The target is a subtilisin inhibitor domain-containing protein from Actinophytocola.

Target sequence: MTSHRLGGTLLALAASLSVVLAPTADAEPRTSTLTLAVLGPEGALHVVRLLCDPPGGTHPAPVRACRELAAAGGDFDELGREDGMCTMEYRPVVAVARGDWDGEPVRWRERFANPCLMSMGTGTVFDF

Starting minibinder sequence: MVIVEQASEDIIRITISKDATYKELKEEVKKFVKENFGVKLSEKEVKKLIDILFLDVEDEDVSLDSNDNVVLDFPYDSFKEALEEALQ

Predicted complex (target, then binder):
Amino acid sequence: MTSHRLGGTLLALAASLSVVLAPTADAEPRTSTLTLAVLGPEGALHVVRLLCDPPGGTHPAPVRACRELAAAGGDFDELGREDGMCTMEYRPVVAVARGDWDGEPVRWRERFANPCLMSMGTGTVFDF
Amino acid sequence: MVIVEQASEDIIRITISKDATYKELKEEVKKFVKENFGVKLSEKEVKKLIDILFLDVEDEDVSLDSNDNVVLDFPYDSFKEALEEALQ
Repeated sequence: MTSHRLGGTLLALAASLSVVLAPTADAEPRTSTLTLAVLGPEGALHVVRLLCDPPGGTHPAPVRACRELAAAGGDFDELGREDGMCTMEYRPVVAVARGDWDGEPVRWRERFANPCLMSMGTGTVFDF
Repeated sequence: MVIVEQASEDIIRITISKDATYKELKEEVKKFVKENFGVKLSEKEVKKLIDILFLDVEDEDVSLDSNDNVVLDFPYDSFKEALEEALQ
């Protein structure tokens, strides 16, 4: 290299500037993308999309749903539990979740004896 | 959008988009059953068939396609049994 290229203090500063402009590998939250379905009695059918980080999609309450799911660590079996009373009516529903939570695949399905039990077992996440 | 099709010799598939309606589901199930089983379902019968099918859904039978539609796969014999029950 000539002495002009050894004025590489300027080139090193330019390279440092390029490194500063490079994307950092910091821990940005990954957007979660979920498809949620309720397959209900008498042909009830509801399918929504839930985005988290940031909250969005066609879910009617995505901010609250994402908060509840985050509190469960993305584990649908750990979704909210409050003591309450449901009828013993047998009107079974199936809840399904598919997609991605924070980069991890989601594959979950649960049958509930009635919609009240689904509501108690899943909080806002399947309240659509 | 709802699609009902014979996906293979052994599988009947129902594909359901996020904007699908129960009316579309009924219409497509009635059409499929007429075309493939020769049966014209009444409104009561198609509702009963769908109820039976939905309760029979198992975790391994549910997937997403490339457009994030919900895909339900039913063994042919299970679908046929559900249809026979719905007709009674």

All structures and outcomes here are computed predictions, and none has been tested by experiment.

## Trial 1: V62Y

In the starting design, V62 on the binder's third strand rests against target R98. Replacing it with tyrosine leaves computed binding about the same, so the starting design remains the current lead. The binder shifts, and Y62 meets target A37, L39 and V96. Other contacts form and break, and these changes may cancel out.

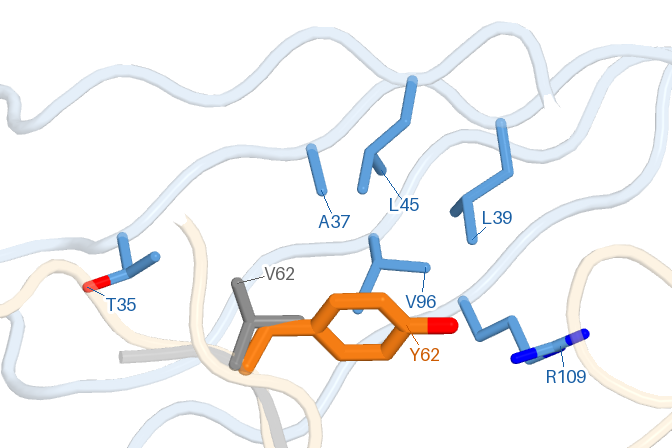
V62Y with the old binder laid onto the new pose, showing the old side chain in gray, the new in orange, and target residues including A37, L39 and V96 in blue. Only one of the repeated predictions is pictured each time, with dashes for its possible hydrogen bonds; the description keeps to bonds found in a majority of the models.

## Trial 2: E58M

Binder loop residue E58 only grazes target R109. With methionine here, computed binding goes up sharply, and this design becomes the current lead. M58 also only grazes R109, so the contacts do not explain the gain.

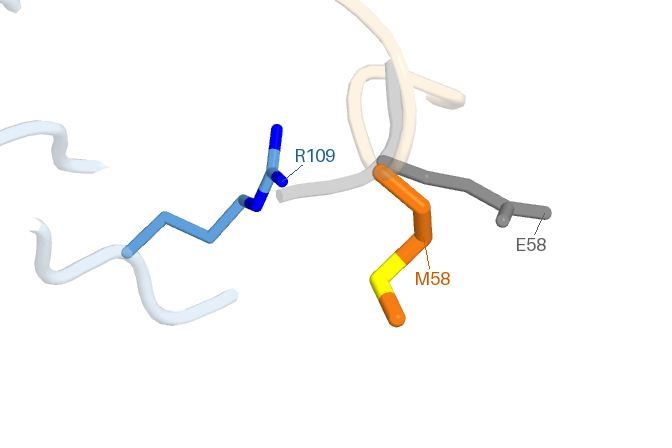
E58M beside target R109.

## Trial 3: F54L and M58P

F54, on the binder's second helix, lies against target L39 and G43, while M58 brushes target R109. Together, the replacements greatly improve the modelled interface, and both are carried forward.

L54 keeps only the G43 contact, and P58 settles against R109. Nearby, binder L55 gains contact with target P41 and a backbone hydrogen bond to target R111, which also forms a salt bridge with binder D56. A better seated helix end may outweigh the strand contacts that are lost, but neither replacement can be credited alone.

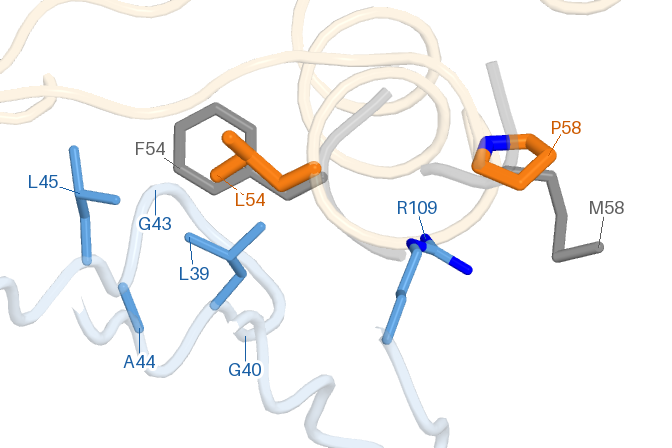
F54L and M58P with target L39, G43 and R109.

## Trial 4: D61Y

D61, on the binder's third strand, forms salt bridges with target R98 and R107. Tyrosine is predicted to weaken binding severely, and the current lead stands. Y61 finds no stable partner, and the binder shifts, losing helix contacts with target P41, E42 and G43. The aspartate probably anchors the strand through its negative charge, which tyrosine lacks.

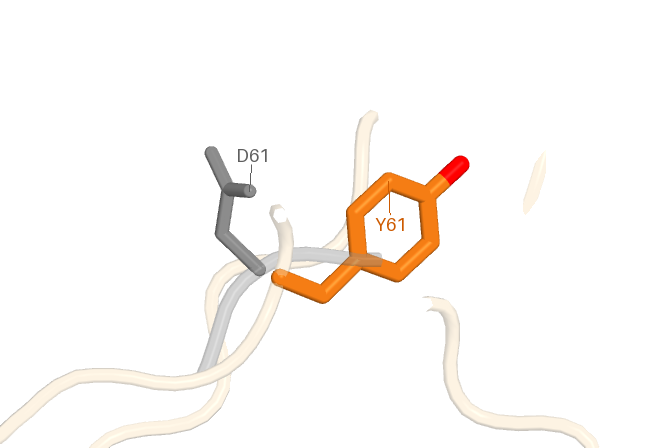
D61Y with the old binder laid onto the new pose and no target residue near enough to draw.

## Trial 5: E60I

Binder loop residue E60 makes backbone hydrogen bonds to target R98 and R107. Computed binding goes up with isoleucine, which joins the current lead. I60 retains only the bond to R98, while binder P58 loosens from target R109 and binder D59 loses its backbone bond to R107. These losses do not account for the improvement.

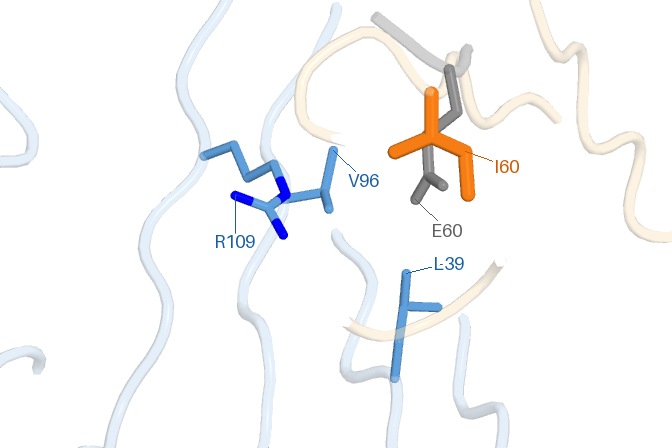
E60I with target L39, V96 and R109.

## Trial 6: S63R and L64E

On the binder's third strand, S63 scarcely reaches target T35, and L64 sits against target V47 and R49. The modelled interface deteriorates badly with this pair, and neither is kept. The binder adopts a different pose: R63 skims R49, while E64 forms a salt bridge with R49 and touches target T58. Losing leucine's nonpolar contact with V47 may cost more than the salt bridge returns, though either replacement could be responsible.

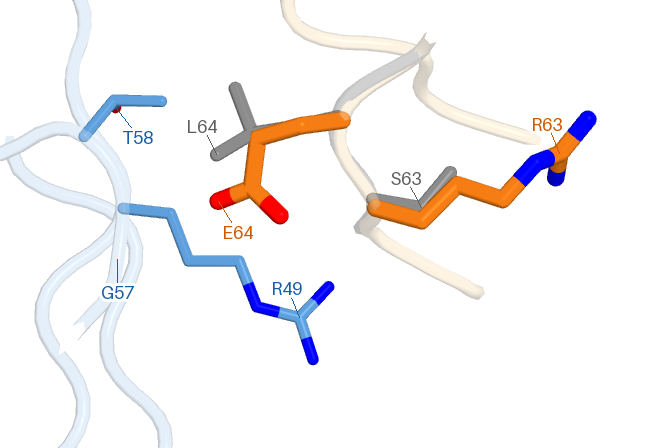
S63R and L64E near target R49 and T58, with the old binder laid onto the new pose.

## Trial 7: D56L

D56, on the binder's second helix, makes a salt bridge with target R111. Leucine leaves computed binding essentially unchanged and is not adopted. L56 only brushes target R109 and R111, and binder L55 loses contact with target V93. The salt bridge thus appears dispensable, as charge pairs exposed to water often are.

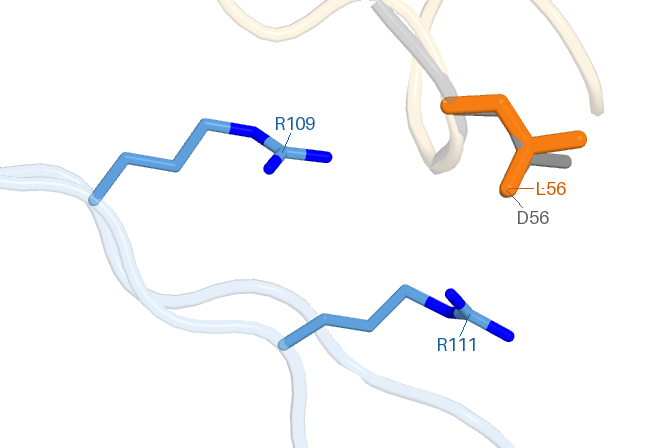
D56L beside target R109 and R111.

## Trial 8: L54I and I60P

Binder L54 touches target G43, and binder I60 has a backbone hydrogen bond to target R98. With both replaced, computed binding goes down steeply, so the current lead stays. I54 touches target L39 instead, and P60 keeps the R98 bond. Binder L55 and V62 lose target V93 and A37, respectively. Isoleucine's branching near the helix backbone or proline's rigidity could displace these neighbours, but the trial cannot separate the two.

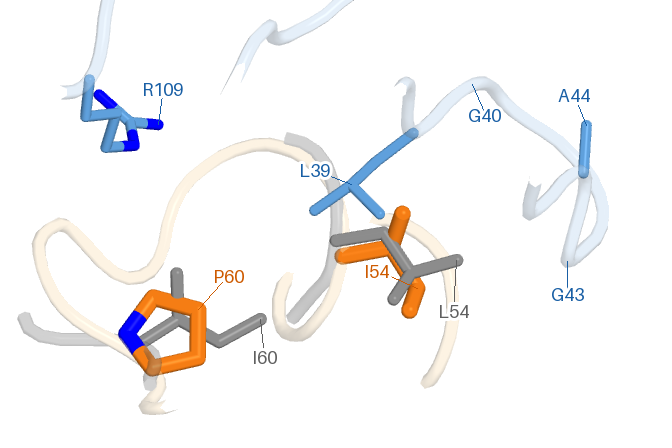
L54I and I60P with target L39, G43 and R109.

## Trial 9: V70P

V70, on the binder's fourth strand, lies against target L45 and V47. The modelled interface holds steady with proline, and valine is retained. P70 touches the same residues, while binder I16 and L72 gain contact with L45. Proline often disrupts strands, but here its ring seems to supply a comparable nonpolar surface.

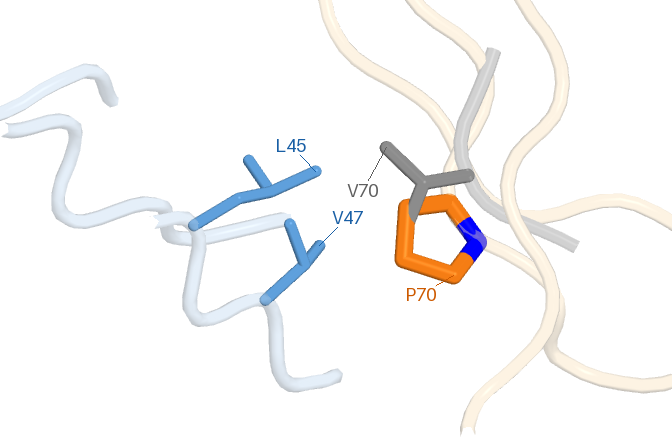
V70P with target L45 and V47.

## Trial 10: D51N

Binder helix residue D51 touches target P41 and hydrogen bonds to the backbone of target E42. Asparagine is predicted to neither strengthen nor weaken binding appreciably, so D51 stays. N51 preserves both interactions, suggesting that a neutral polar group serves as well as a charged one.

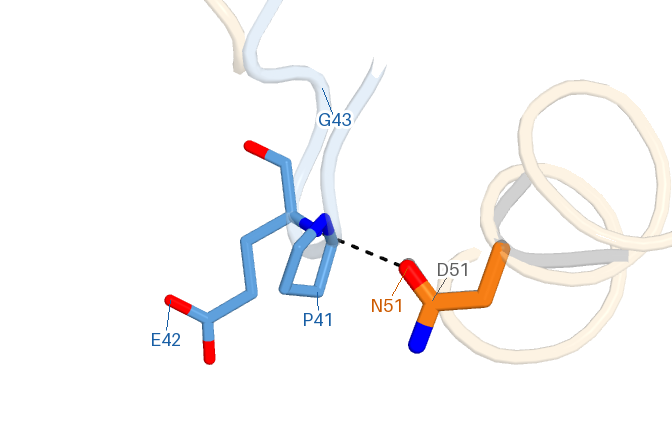
D51N beside target P41, E42 and G43.

## Trial 11: L55F

Binder L55 nestles among target G40, P41, P92 and V93, with a backbone hydrogen bond to target R109. The modelled interface deteriorates with phenylalanine, and the current lead is unchanged. F55 keeps most of these contacts but trades V93 for V94, while binder D51 and V70 lose their packing against target P41 and L45, respectively. Although binder L54 gains contacts, the larger, flat ring probably fits this spot less well.

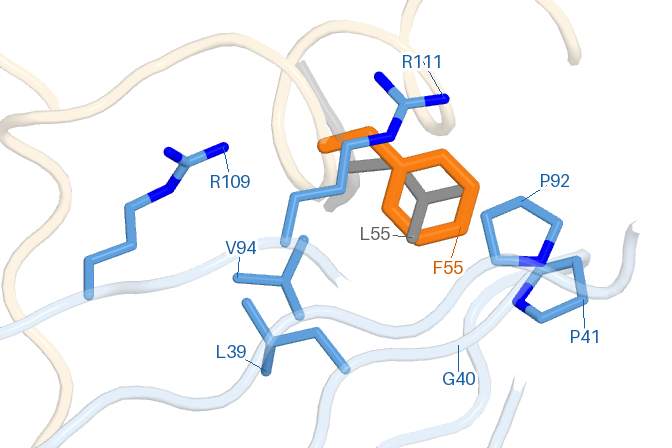
L55F among target G40, P41, P92 and V94.

## Trial 12: V62T

In the current lead, binder V62 rests on target A37 and V47. Threonine is predicted to weaken binding greatly and is discarded. The binder takes a different pose, with T62 touching and hydrogen bonding to target T35. Threonine resembles valine in shape, so its hydroxyl probably suits the nonpolar patch poorly. Tyrosine, tolerated in the starting design, also has a hydroxyl but offers a ring for packing.

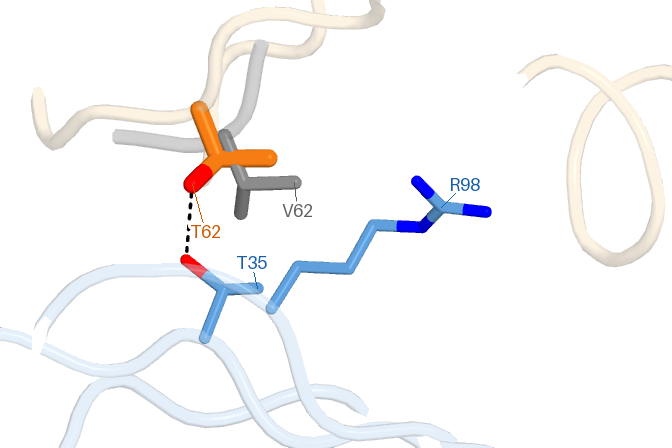
V62T near target T35 and R98, with the old binder laid onto the new pose.

## Trial 13: P58K

Binder P58 now makes only glancing contact with target R98 and R109. Computed binding stays level with lysine, so proline remains. K58 lies along R109, and binder L72 picks up target L45, without evident benefit.

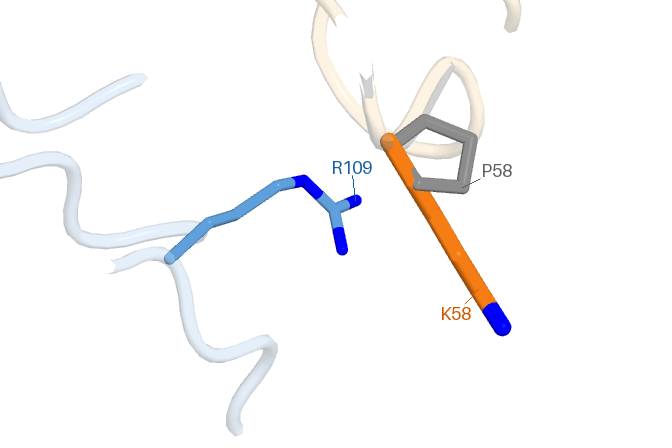
P58K beside target R109.

## Trial 14: L54G

Binder L54 leans on target G43. Removing its side chain makes little difference to the modelled interface, and the current lead keeps leucine. G54 hardly reaches target L39 and V94, and binder D51 loses contact with target P41. The leucine side chain therefore seems to contribute little.

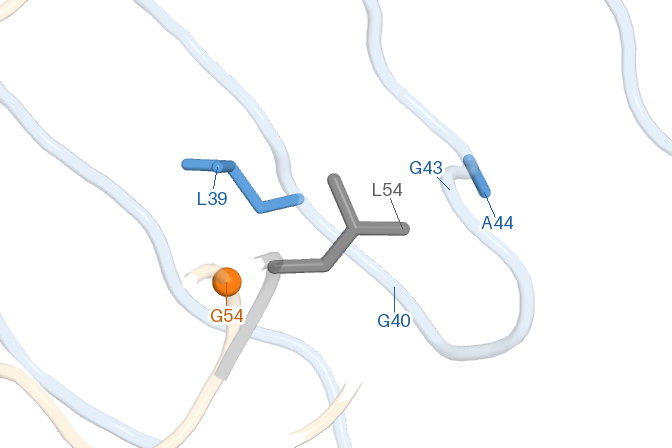
L54G with target L39, G40 and G43.

## Trial 15: P58D

Aspartate replaces binder P58, which lightly touches target R98 and R109. Computed binding is much the same, and the replacement is not kept. D58 forms a salt bridge with R109, and binder L72 again reaches target L45. Since lysine fares similarly, charge seems to matter little here.

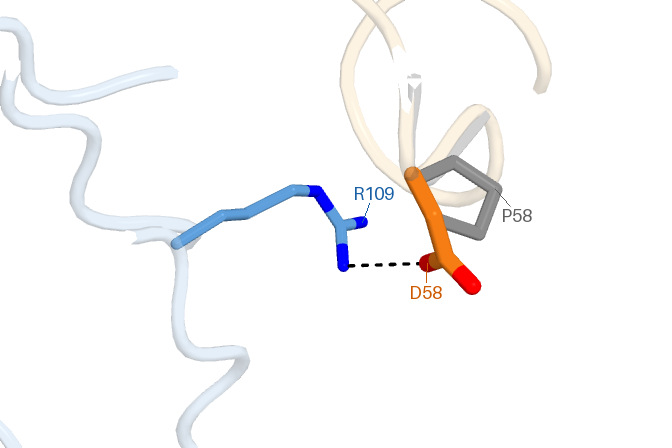
P58D beside target R109.

## Trial 16: I50M

I50, on the binder's second helix, just reaches target G43. With methionine the modelled interface neither improves nor deteriorates, so isoleucine stays. M50 has no lasting target contact, although binder L72 gains one with target L45. Position 50 probably lies at the margin of the interface.

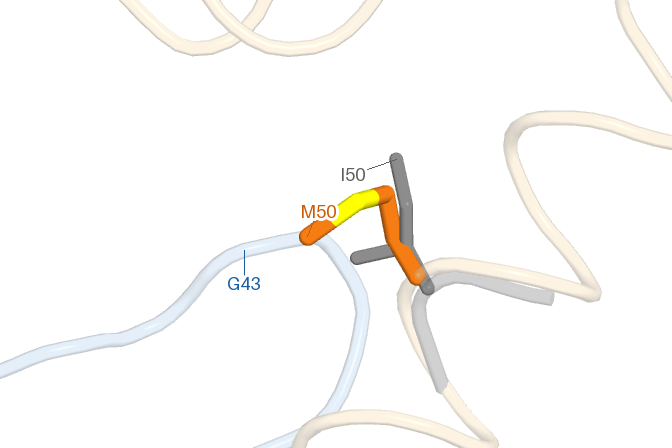
I50M near target G43.

## The final design

The best design overall comes from trial 5. It carries F54L, E58P (by way of methionine) and E60I, and is predicted to bind far more strongly than the start, through a confidently modelled interface.

Final sequence: MVIVEQASEDIIRITISKDATYKELKEEVKKFVKENFGVKLSEKEVKKLIDILLLDVPDIDVSLDSNDNVVLDFPYDSFKEALEEALQ

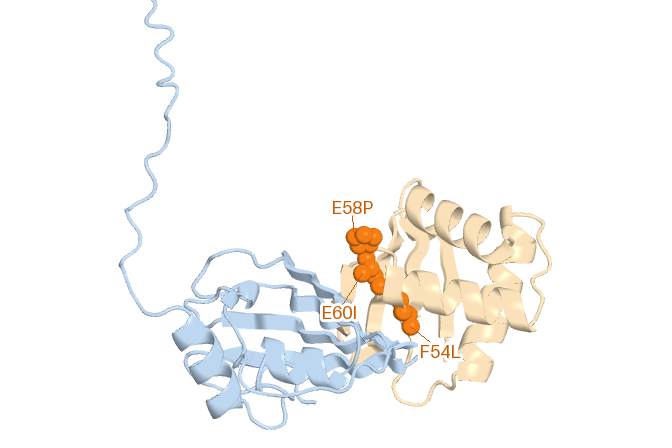
The final complex, with the target in pale blue, the binder in pale orange and side chains that differ from the start as orange spheres.

## What this target wants

The predictions favor nonpolar side chains against the target's strands: binder V62, L64 and V70 cover target A37, L45, V47 and R49. Beside them, they favor aspartate at binder position 61, paired with target R98, and isoleucine over glutamate at 60. On the helix, they favor leucine at 55 against target G40, P41, P92 and V93, with aspartate or asparagine at 51 bonding to the backbone of target E42. Binder Y22 also touches target E42 and G43 but is untested.

Binder positions 50, 54, 56 and 58 tolerate some variation, and a salt bridge at 56 or 58 brings no clear predicted gain. The predictions argue against tyrosine at 61, threonine at 62 and phenylalanine at 55, and against two pairs: S63R with L64E, and L54I with I60P.